Q: The target is the terminase small subunit from Mannheimia: MPRIRTETLTEKQEAFCIAYLECGNILKAYQSVNTGSMKPHSMRARASEMMNDYRVFNELKQLIRARKAKGERLPKFRKGSLMAEWLESNNLKNDP

The starting binder is a nanobody: EVQLVESGGGLVRAGGSLRLSCAASLRSSDFRILNMGWFRQDPGKEREFVAAISWETGSTSYPDSVKGRFTISKDNARNAVYLQMNNLKPEDTAVYYCAVPVPRPGEDEPRYYWGQGTQVTVSS

Folding the sequences together gives this model.
């Protein structure tokens, strides 16, 4: 029987998720995992595309829940960002 | 500033089809859409990623739950995206939101703009 392929995180996507949860900044996180030279406008576009991938979004949700379970702080995400809105809707923001 | 207008939701029987539309109205002609996507949410549940399309390349992304049944497409001239939803199941019932991340001057993370949402209800 042919093996059914499932979509999994790439190494680059996984590293991006970790870096993003360290700094709260998609450009810095993307730069940390991108070894090539790139114009600033292209960098923003690629970082935005990285965030608009279901594998990345689901991984970030899992990592955030794991950090909260350990009592760890989350970085401050930009207001209006995808993660900021998800955190608010799930009552997962940092304590004051 | 960005305004999004969604349409195309409704009530459909399982196995049926719907086509959602979302048009972005940009206040400045200098704004550039980087990508657009669709999310959905049931009351009391997490917002779920449904589909996304890169504005520059046309590359698409779908979770396994909708892959093969849903197709996202774009019309660059109209700043619009469409979601063709085929073989709909009761599990697809949700409010569907169009989303567009828009870069902001002097900031390193785009702000997400969302439509008002359009209800899709799939009956058995």
């Amino acid at each position: 029987m042919p093996r059914i392929r499932t979509e999994t995180l790439t190494e680059k996507q996984e590293a991006f998720c970790i870096a993003y949860l360290e700094c709260g900044n998609i450009l810095k996180a993307y730069q940390s995992v991108n070894t090539g030279s790139m114009k600033p406008h292209s960098m923003r576009a690629r970082a935005s595309e990285m965030m608009n991938d279901y594998r990345v979004f689901n991984e970030l949700k899992q990592l955030i829940r794991a950090r909260k379970a350990k009592g760890e702080r989350l970085p401050k995400f930009r207001k209006g960002s995808l993660m900021a809105e998800w955190l608010e809707s799930n009552n997962l923001k940092n304590d004051p | 500033e960005v305004q999004l207008v969604e349409s195309g939701g409704g009530l459909v029987r399982a196995g049926g089809s719907l086509r959602l539309s979302c048009a972005a109205s940009l206040r400045s002609s200098d704004f550039r859409i980087l990508n657009m996507g669709w999310f959905r949410q049931d009351p009391g549940k997490e917002r779920e990623f449904v589909a996304a399309i890169s504005w520059e390349t046309g590359s698409t992304s779908y979770p396994d739950s909708v892959k093969g049944r849903f197709t996202i497409s774009k019309d660059n001239a109209r700043n619009a995206v469409y979601l063709q939803m085929n073989n709909l199941k009761p599990e697809d019932t949700a409010v569907y939101y169009c989303a567009v991340p828009v870069p902001r001057p002097g900031e390193d993370e785009p702000r997400y703009y969302w439509g008002q949402g359009t209800q899709v209800t799939v009956s058995s």

How does it sit?

A: All structures and outcomes here are computed estimates, not measurements. CDR1 and CDR2 meet the target helix bearing Ser48, Glu49 and Asn52, while CDR3 reaches the target loops around Asn25 and Gly80. The framework covers target Tyr54, Phe57 and Leu82. Each variant is built on the best design so far, the parent sequence, and compared with it.

Q: Binder Asn35 and Tyr112 hydrogen-bond to target Asn52, Glu56 pairs with target Arg46, and Arg111 touches target Gly80. What is the verdict on p.Asn35Tyr/p.Glu56Asp/p.Arg111Phe/p.Tyr112Leu?

A: Very unfavourable; predicted binding falls sharply. No reliable pose emerges, and no single change can be blamed.

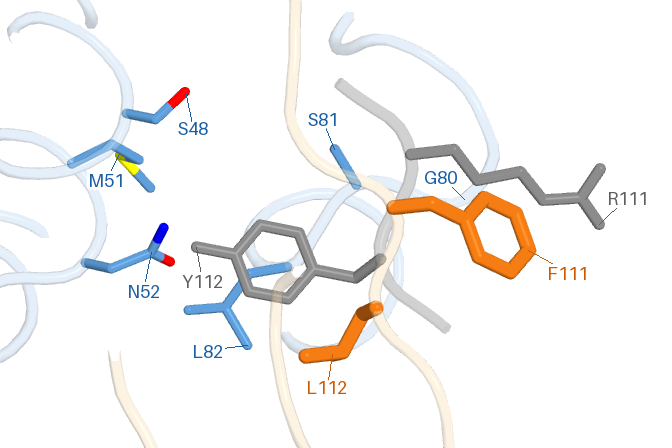
Changes p.Tyr112Leu/p.Arg111Phe near target Asn52 and Gly80, with old side chains gray, new ones orange and target residues blue. Each close-up shows one of several predicted models, with close polar atoms joined by dashes; some don't hold up in repeat predictions, and the text doesn't count them.

Q: Binder Ser54 hydrogen-bonds to target Glu49. Is p.Ser54His beneficial?

A: No, it is predicted to be highly detrimental. Docking becomes uncertain, perhaps because the ring lacks room.

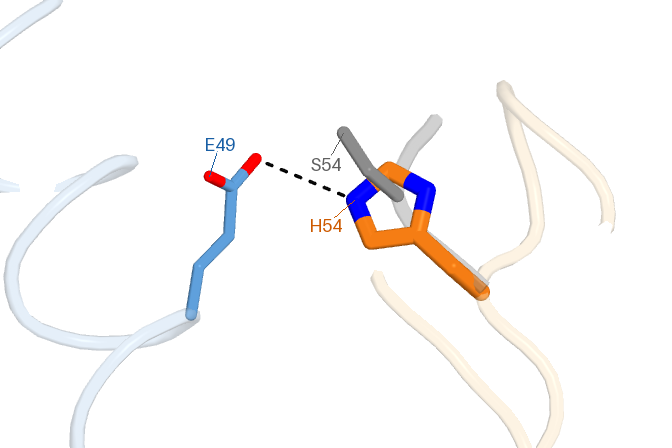
Change p.Ser54His beside target Glu49.

Q: Binder Leu34 rests on target Ala45 and Ser48, and Tyr112 on target Asn52, Ser81 and Leu82. Is binding lower or higher after p.Leu34Arg/p.Tyr112His?

A: Far lower in the prediction, with no settled pose. Both changes add polarity where packing may matter.

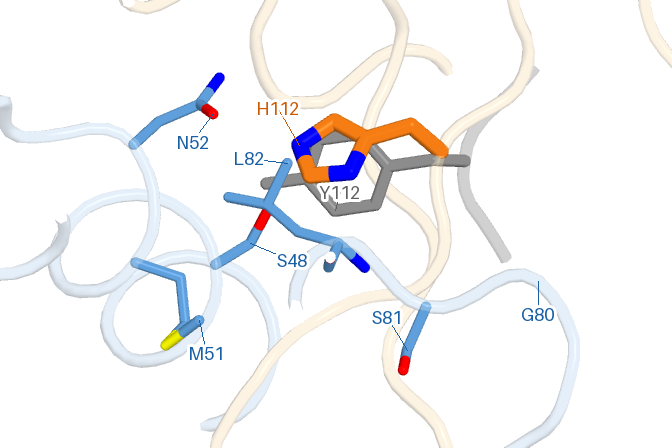
Change p.Tyr112His, overlaid on the parent pose, near target Asn52 and Leu82.

Q: Does p.Tyr112Ser alone, removing that ring, make a stronger binder?

A: No, a weaker one is expected. Its placement is unclear; serine probably cannot span target Asn52 and Leu82.

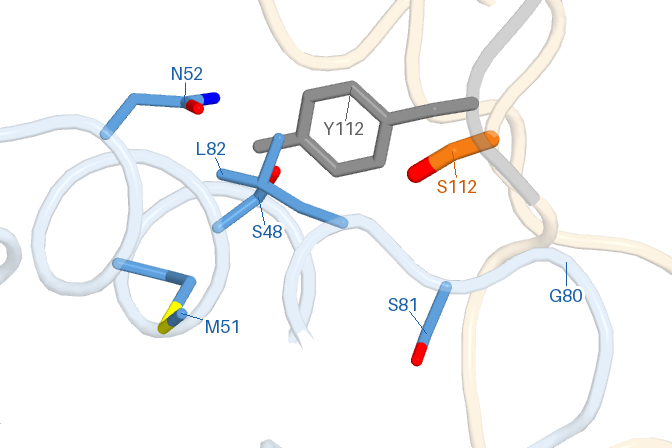
Change p.Tyr112Ser near target Asn52, Ser81 and Leu82.

Q: How would you classify p.Leu34Glu, replacing the leucine against target Ala45 and Ser48?

A: Predicted binding is greatly decreased, without a dependable pose. Burying a charge against the helix may be costly.

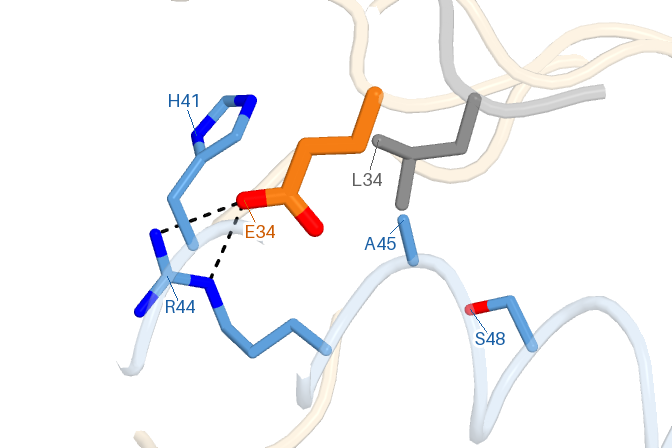
Change p.Leu34Glu near target Ala45 and Ser48.

Q: Binder Asp108 and Glu109 contact target Arg78, Ser61 grazes target Asp53, and Leu34 meets the helix. What is your verdict on p.Leu34Phe/p.Ser61Phe/p.Asp108Gly/p.Glu109Pro?

A: Strongly unfavourable for modelled binding. The pose is unresolved, though losing both acids beside target Arg78 may contribute.

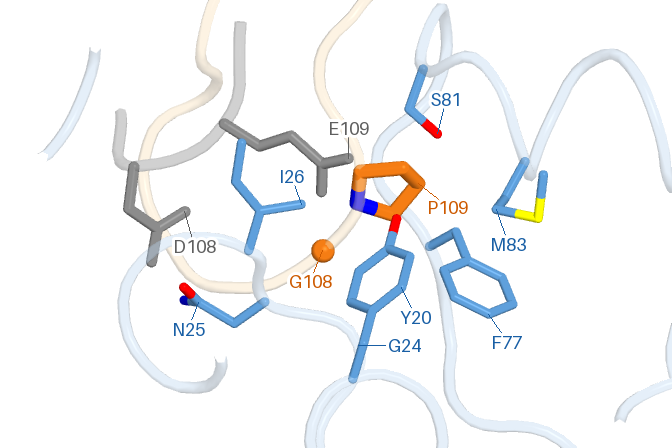
Changes p.Glu109Pro/p.Asp108Gly, overlaid on the parent pose, near target Asn25 and Ile26.

Q: Binder Arg111 lies against target Gly80. Does p.Arg111Tyr help?

A: Yes, it is predicted to help, and it enters the parent sequence. Tyrosine covers target Lys79 and Gly80; a neutral ring plausibly suits this basic loop better than another positive charge.

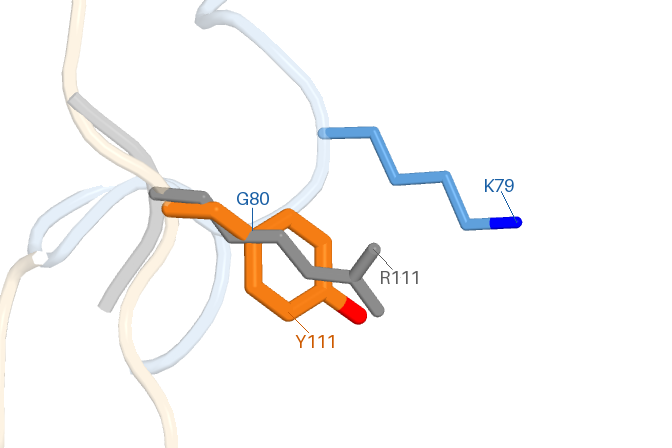
Change p.Arg111Tyr beside target Lys79 and Gly80.

Q: Binder Asn35 hydrogen-bonds to target Ser48 and Asn52. Does binding rise or fall with p.Asn35Phe?

A: It is expected to fall. No clear pose forms, probably because phenylalanine is bulky and cannot supply those bonds.

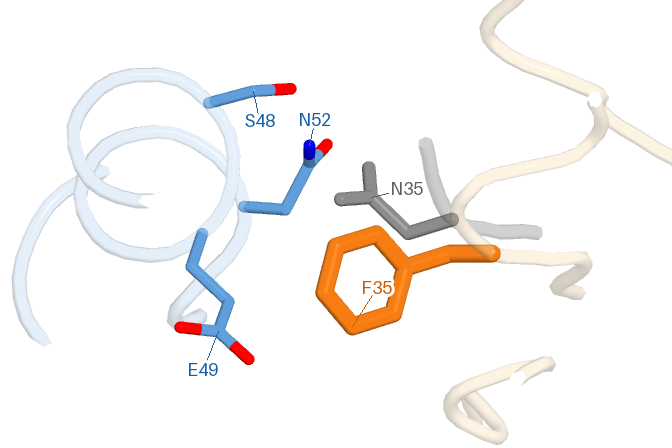
Change p.Asn35Phe near target Ser48 and Asn52.

Q: Binder Asn35 and Glu56 hold the helix, Glu109 bonds to target Tyr20, and Pro110 brushes target Gly80. Is p.Asn35Ser/p.Glu56Gly/p.Glu109Lys/p.Pro110Gly stronger?

A: No, it is modelled as far weaker and cannot be placed reliably. Charge reversal near target Arg78 is one possible cause.

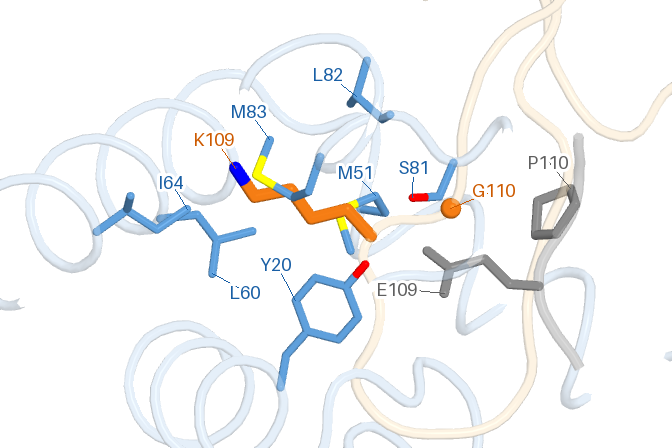
Changes p.Glu109Lys/p.Pro110Gly, overlaid on the parent pose, near target Tyr20 and Ser81.

Q: How would you class p.Ser54Tyr, replacing the serine bonded to target Glu49?

A: Computed binding is much decreased. As with histidine, docking is uncertain, suggesting too little space for a ring.

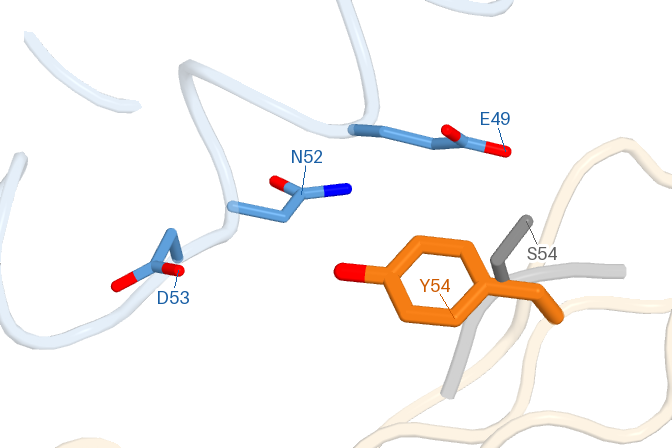
Change p.Ser54Tyr near target Glu49 and Asn52.

Q: Binder Ser61 now touches target Asp53 and bonds to the target's Tyr54 backbone. What is the verdict on p.Ser61Tyr?

A: Neutral; predicted binding is about flat, so serine stays. Tyrosine leans on target Asn52 while binder Asn35 loses its hold there, so gains and losses may cancel.

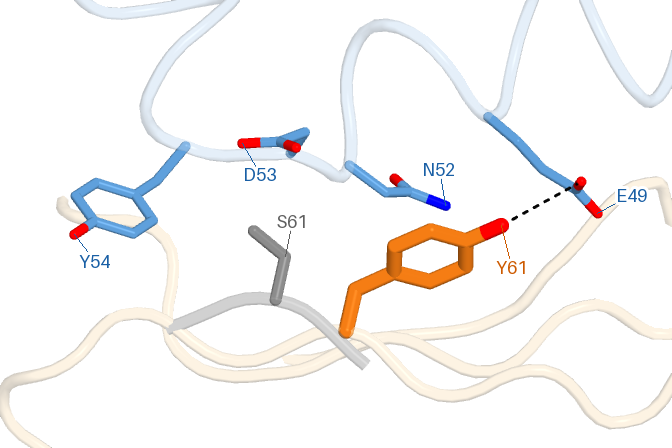
Change p.Ser61Tyr near target Asn52, Asp53 and Tyr54.

Q: Binder Glu109 bonds to target Tyr20 and touches target Ile26, Arg78 and Ser81. Is p.Glu109Asp beneficial?

A: Yes, a benefit is predicted, and it is kept. Aspartate bonds to the backbone of target Ile26 and Leu27, and binder Asp108 gains a salt bridge to target Arg44. The shorter acid seems to fit better.

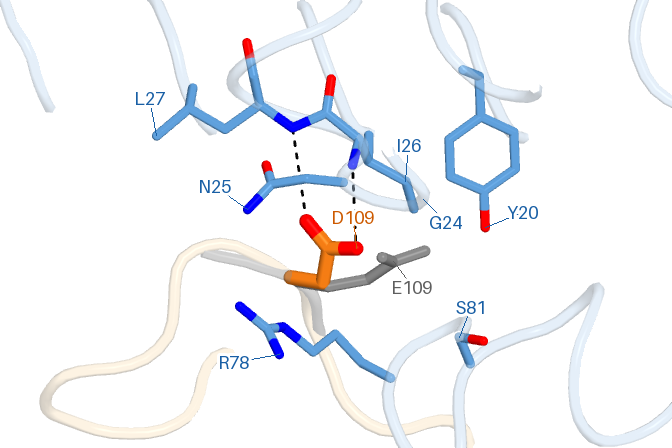
Change p.Glu109Asp near target Tyr20, Ile26 and Leu27.

Q: Binder Ser61 bonds to the target's Tyr54 backbone, while Pro103 has no lasting contact. Is binding lower or higher after p.Ser61Asn/p.Pro103Leu?

A: Higher, by prediction, and both carry forward. Asparagine bonds to the backbone of target Asn52 and Tyr54, and leucine meets target Arg44. Either could explain the gain.

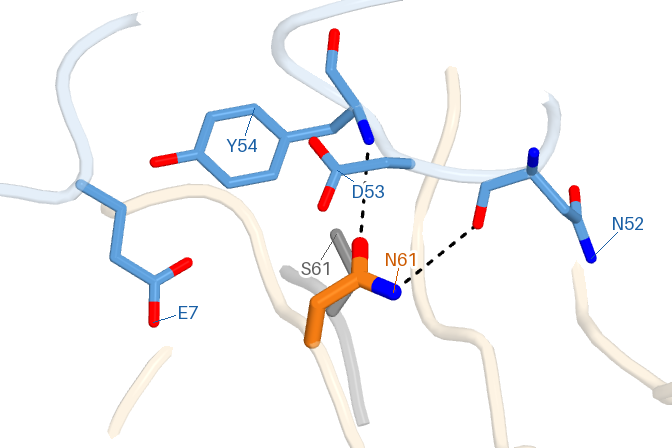
Change p.Ser61Asn near target Asn52 and Tyr54.

Q: Binder Arg32 bonds to target His41, Asn35 to target Ser48 and Asn52, and Ser54 to target Glu49; Ser59 has no regular partner. Is p.Arg32Glu/p.Asn35Thr/p.Ser54Gly/p.Ser59Arg stronger?

A: Yes, it is modelled as stronger and becomes the parent sequence. Binder Glu32 pairs with target Arg44, and binder Arg59 with target Glu49, despite nearing target Arg46. Threonine keeps both hydrogen bonds, while glycine hardly makes contact. Charge matching may help, but no change is isolated.

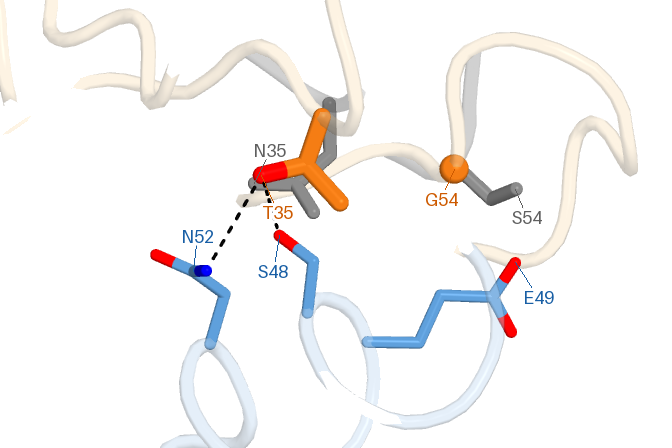
Changes p.Asn35Thr/p.Ser54Gly near target Ser48, Glu49 and Asn52.

Q: Binder Glu32 and Asp108 pair with target Arg44 and Arg78 respectively, Gly54 skims target Glu49, and Asp109 holds the target backbone. How do you classify p.Glu32Asn/p.Gly54Ser/p.Asp108Asn/p.Asp109Gly?

A: Expected binding is greatly decreased. Serine regains its bond to target Glu49, but both salt bridges and the backbone bonds from position 109 vanish, probably outweighing it.

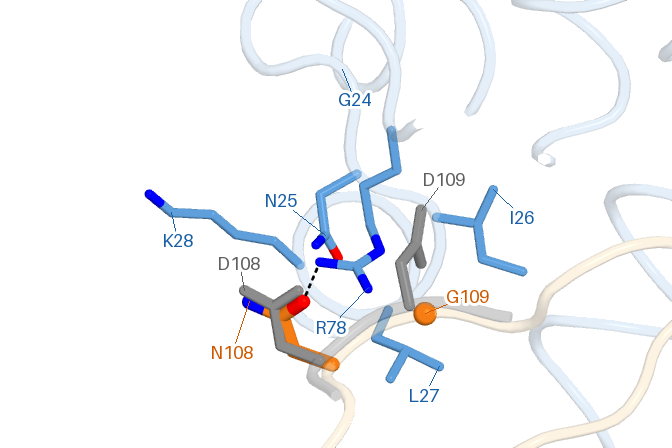
Changes p.Asp109Gly/p.Asp108Asn near target Asn25, Ile26 and Arg78.

Q: Binder Thr35 and Asn61 bond to target Asn52, Asp109 to target Ile26 and Leu27, and Tyr111 covers target Lys79. What verdict goes to p.Thr35Asn/p.Asn61Ser/p.Asp109Glu/p.Tyr111Arg?

A: Unfavourable; predicted binding goes down. These reversions lose bonds to target Ser48 and the backbone of target Asn52 and Leu27, and loosen packing at target Lys79. The cost may be shared.

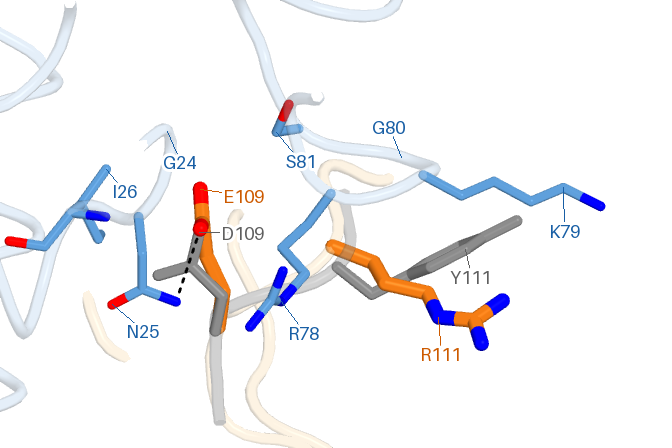
Changes p.Asp109Glu/p.Tyr111Arg near target Ile26, Lys79 and Gly80.

Q: Binder Asp108 forms a salt bridge with target Arg78. Is p.Asp108Trp beneficial?

A: No, it is computed to be detrimental. Tryptophan lies against target Asn25 and Leu27, and binder Glu107 takes over the bridge, apparently without making up for the aspartate.

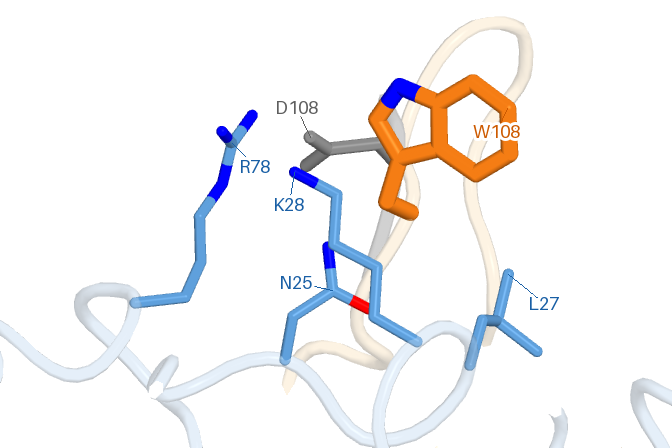
Change p.Asp108Trp near target Asn25, Leu27 and Arg78.

Q: Binder Leu34 and Thr35 touch target Ser48, Thr57 bonds to target Glu49, and Asp109 to the target backbone. Is binding lower or higher after p.Leu34Met/p.Thr35Asn/p.Thr57Ser/p.Asp109Thr?

A: Neither; it is predicted to be essentially the same, and the parent sequence stands. The first three keep similar contacts, while binder Thr109 trades backbone bonds for one to target Arg78. Binder Glu32 loses its salt bridge, so the contacts do not fully explain the tie.

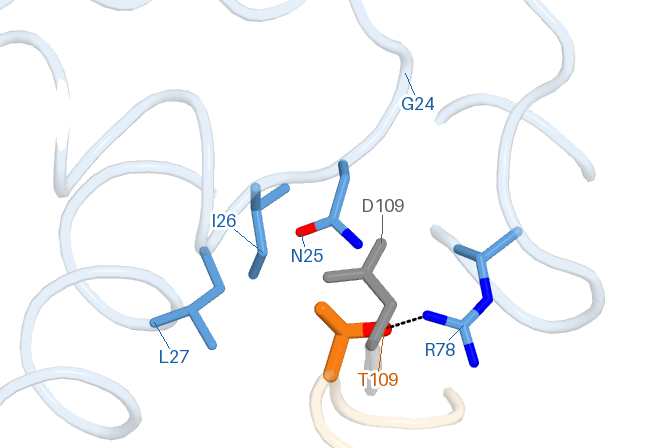
Change p.Asp109Thr near target Ile26 and Arg78.

Q: Which design is best overall?

A: The one carrying p.Arg32Glu/p.Asn35Thr/p.Ser54Gly/p.Ser59Arg/p.Ser61Asn/p.Pro103Leu/p.Glu109Asp/p.Arg111Tyr, predicted to be far better than the start, with a confidently modelled interface: EVQLVESGGGLVRAGGSLRLSCAASLRSSDFEILTMGWFRQDPGKEREFVAAIGWETGRTNYPDSVKGRFTISKDNARNAVYLQMNNLKPEDTAVYYCAVPVLRPGEDDPYYYWGQGTQVTVSS

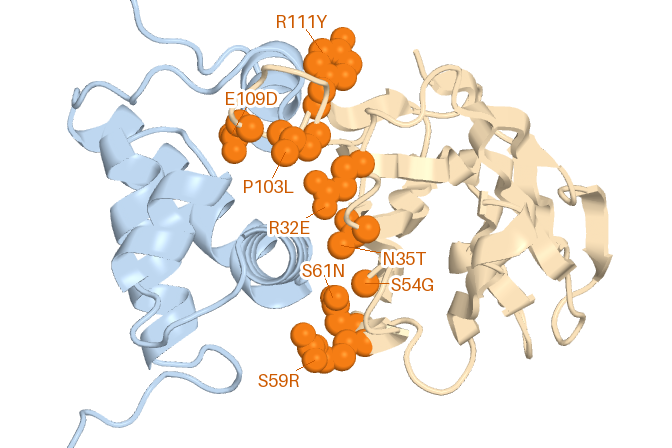
The final complex, target pale blue and binder pale orange, with changed side chains as orange spheres.

Q: What does this target want from a binder?

A: Along the target helix, the predictions favour a hydrophobic residue at binder position 34, a compact hydrogen-bonding one at 35 and a tiny one at 54. Binder Glu32, Arg59 and Asn61 add matching charges and backbone bonds, though their support comes only from combined changes.

In CDR3, they favour aspartates at 108 and 109 near target Arg78, and tyrosines at 111 and 112 along the target's Gly80 loop. The binder's framework residues Phe39, Phe49 and Trp114 supply packing and its Glu46 supplies salt bridges, but no variant tests them.

The predictions argue against rings at binder positions 35 and 54, charge at 34, shrinking Tyr112, and stripping the acids from 108 and 109.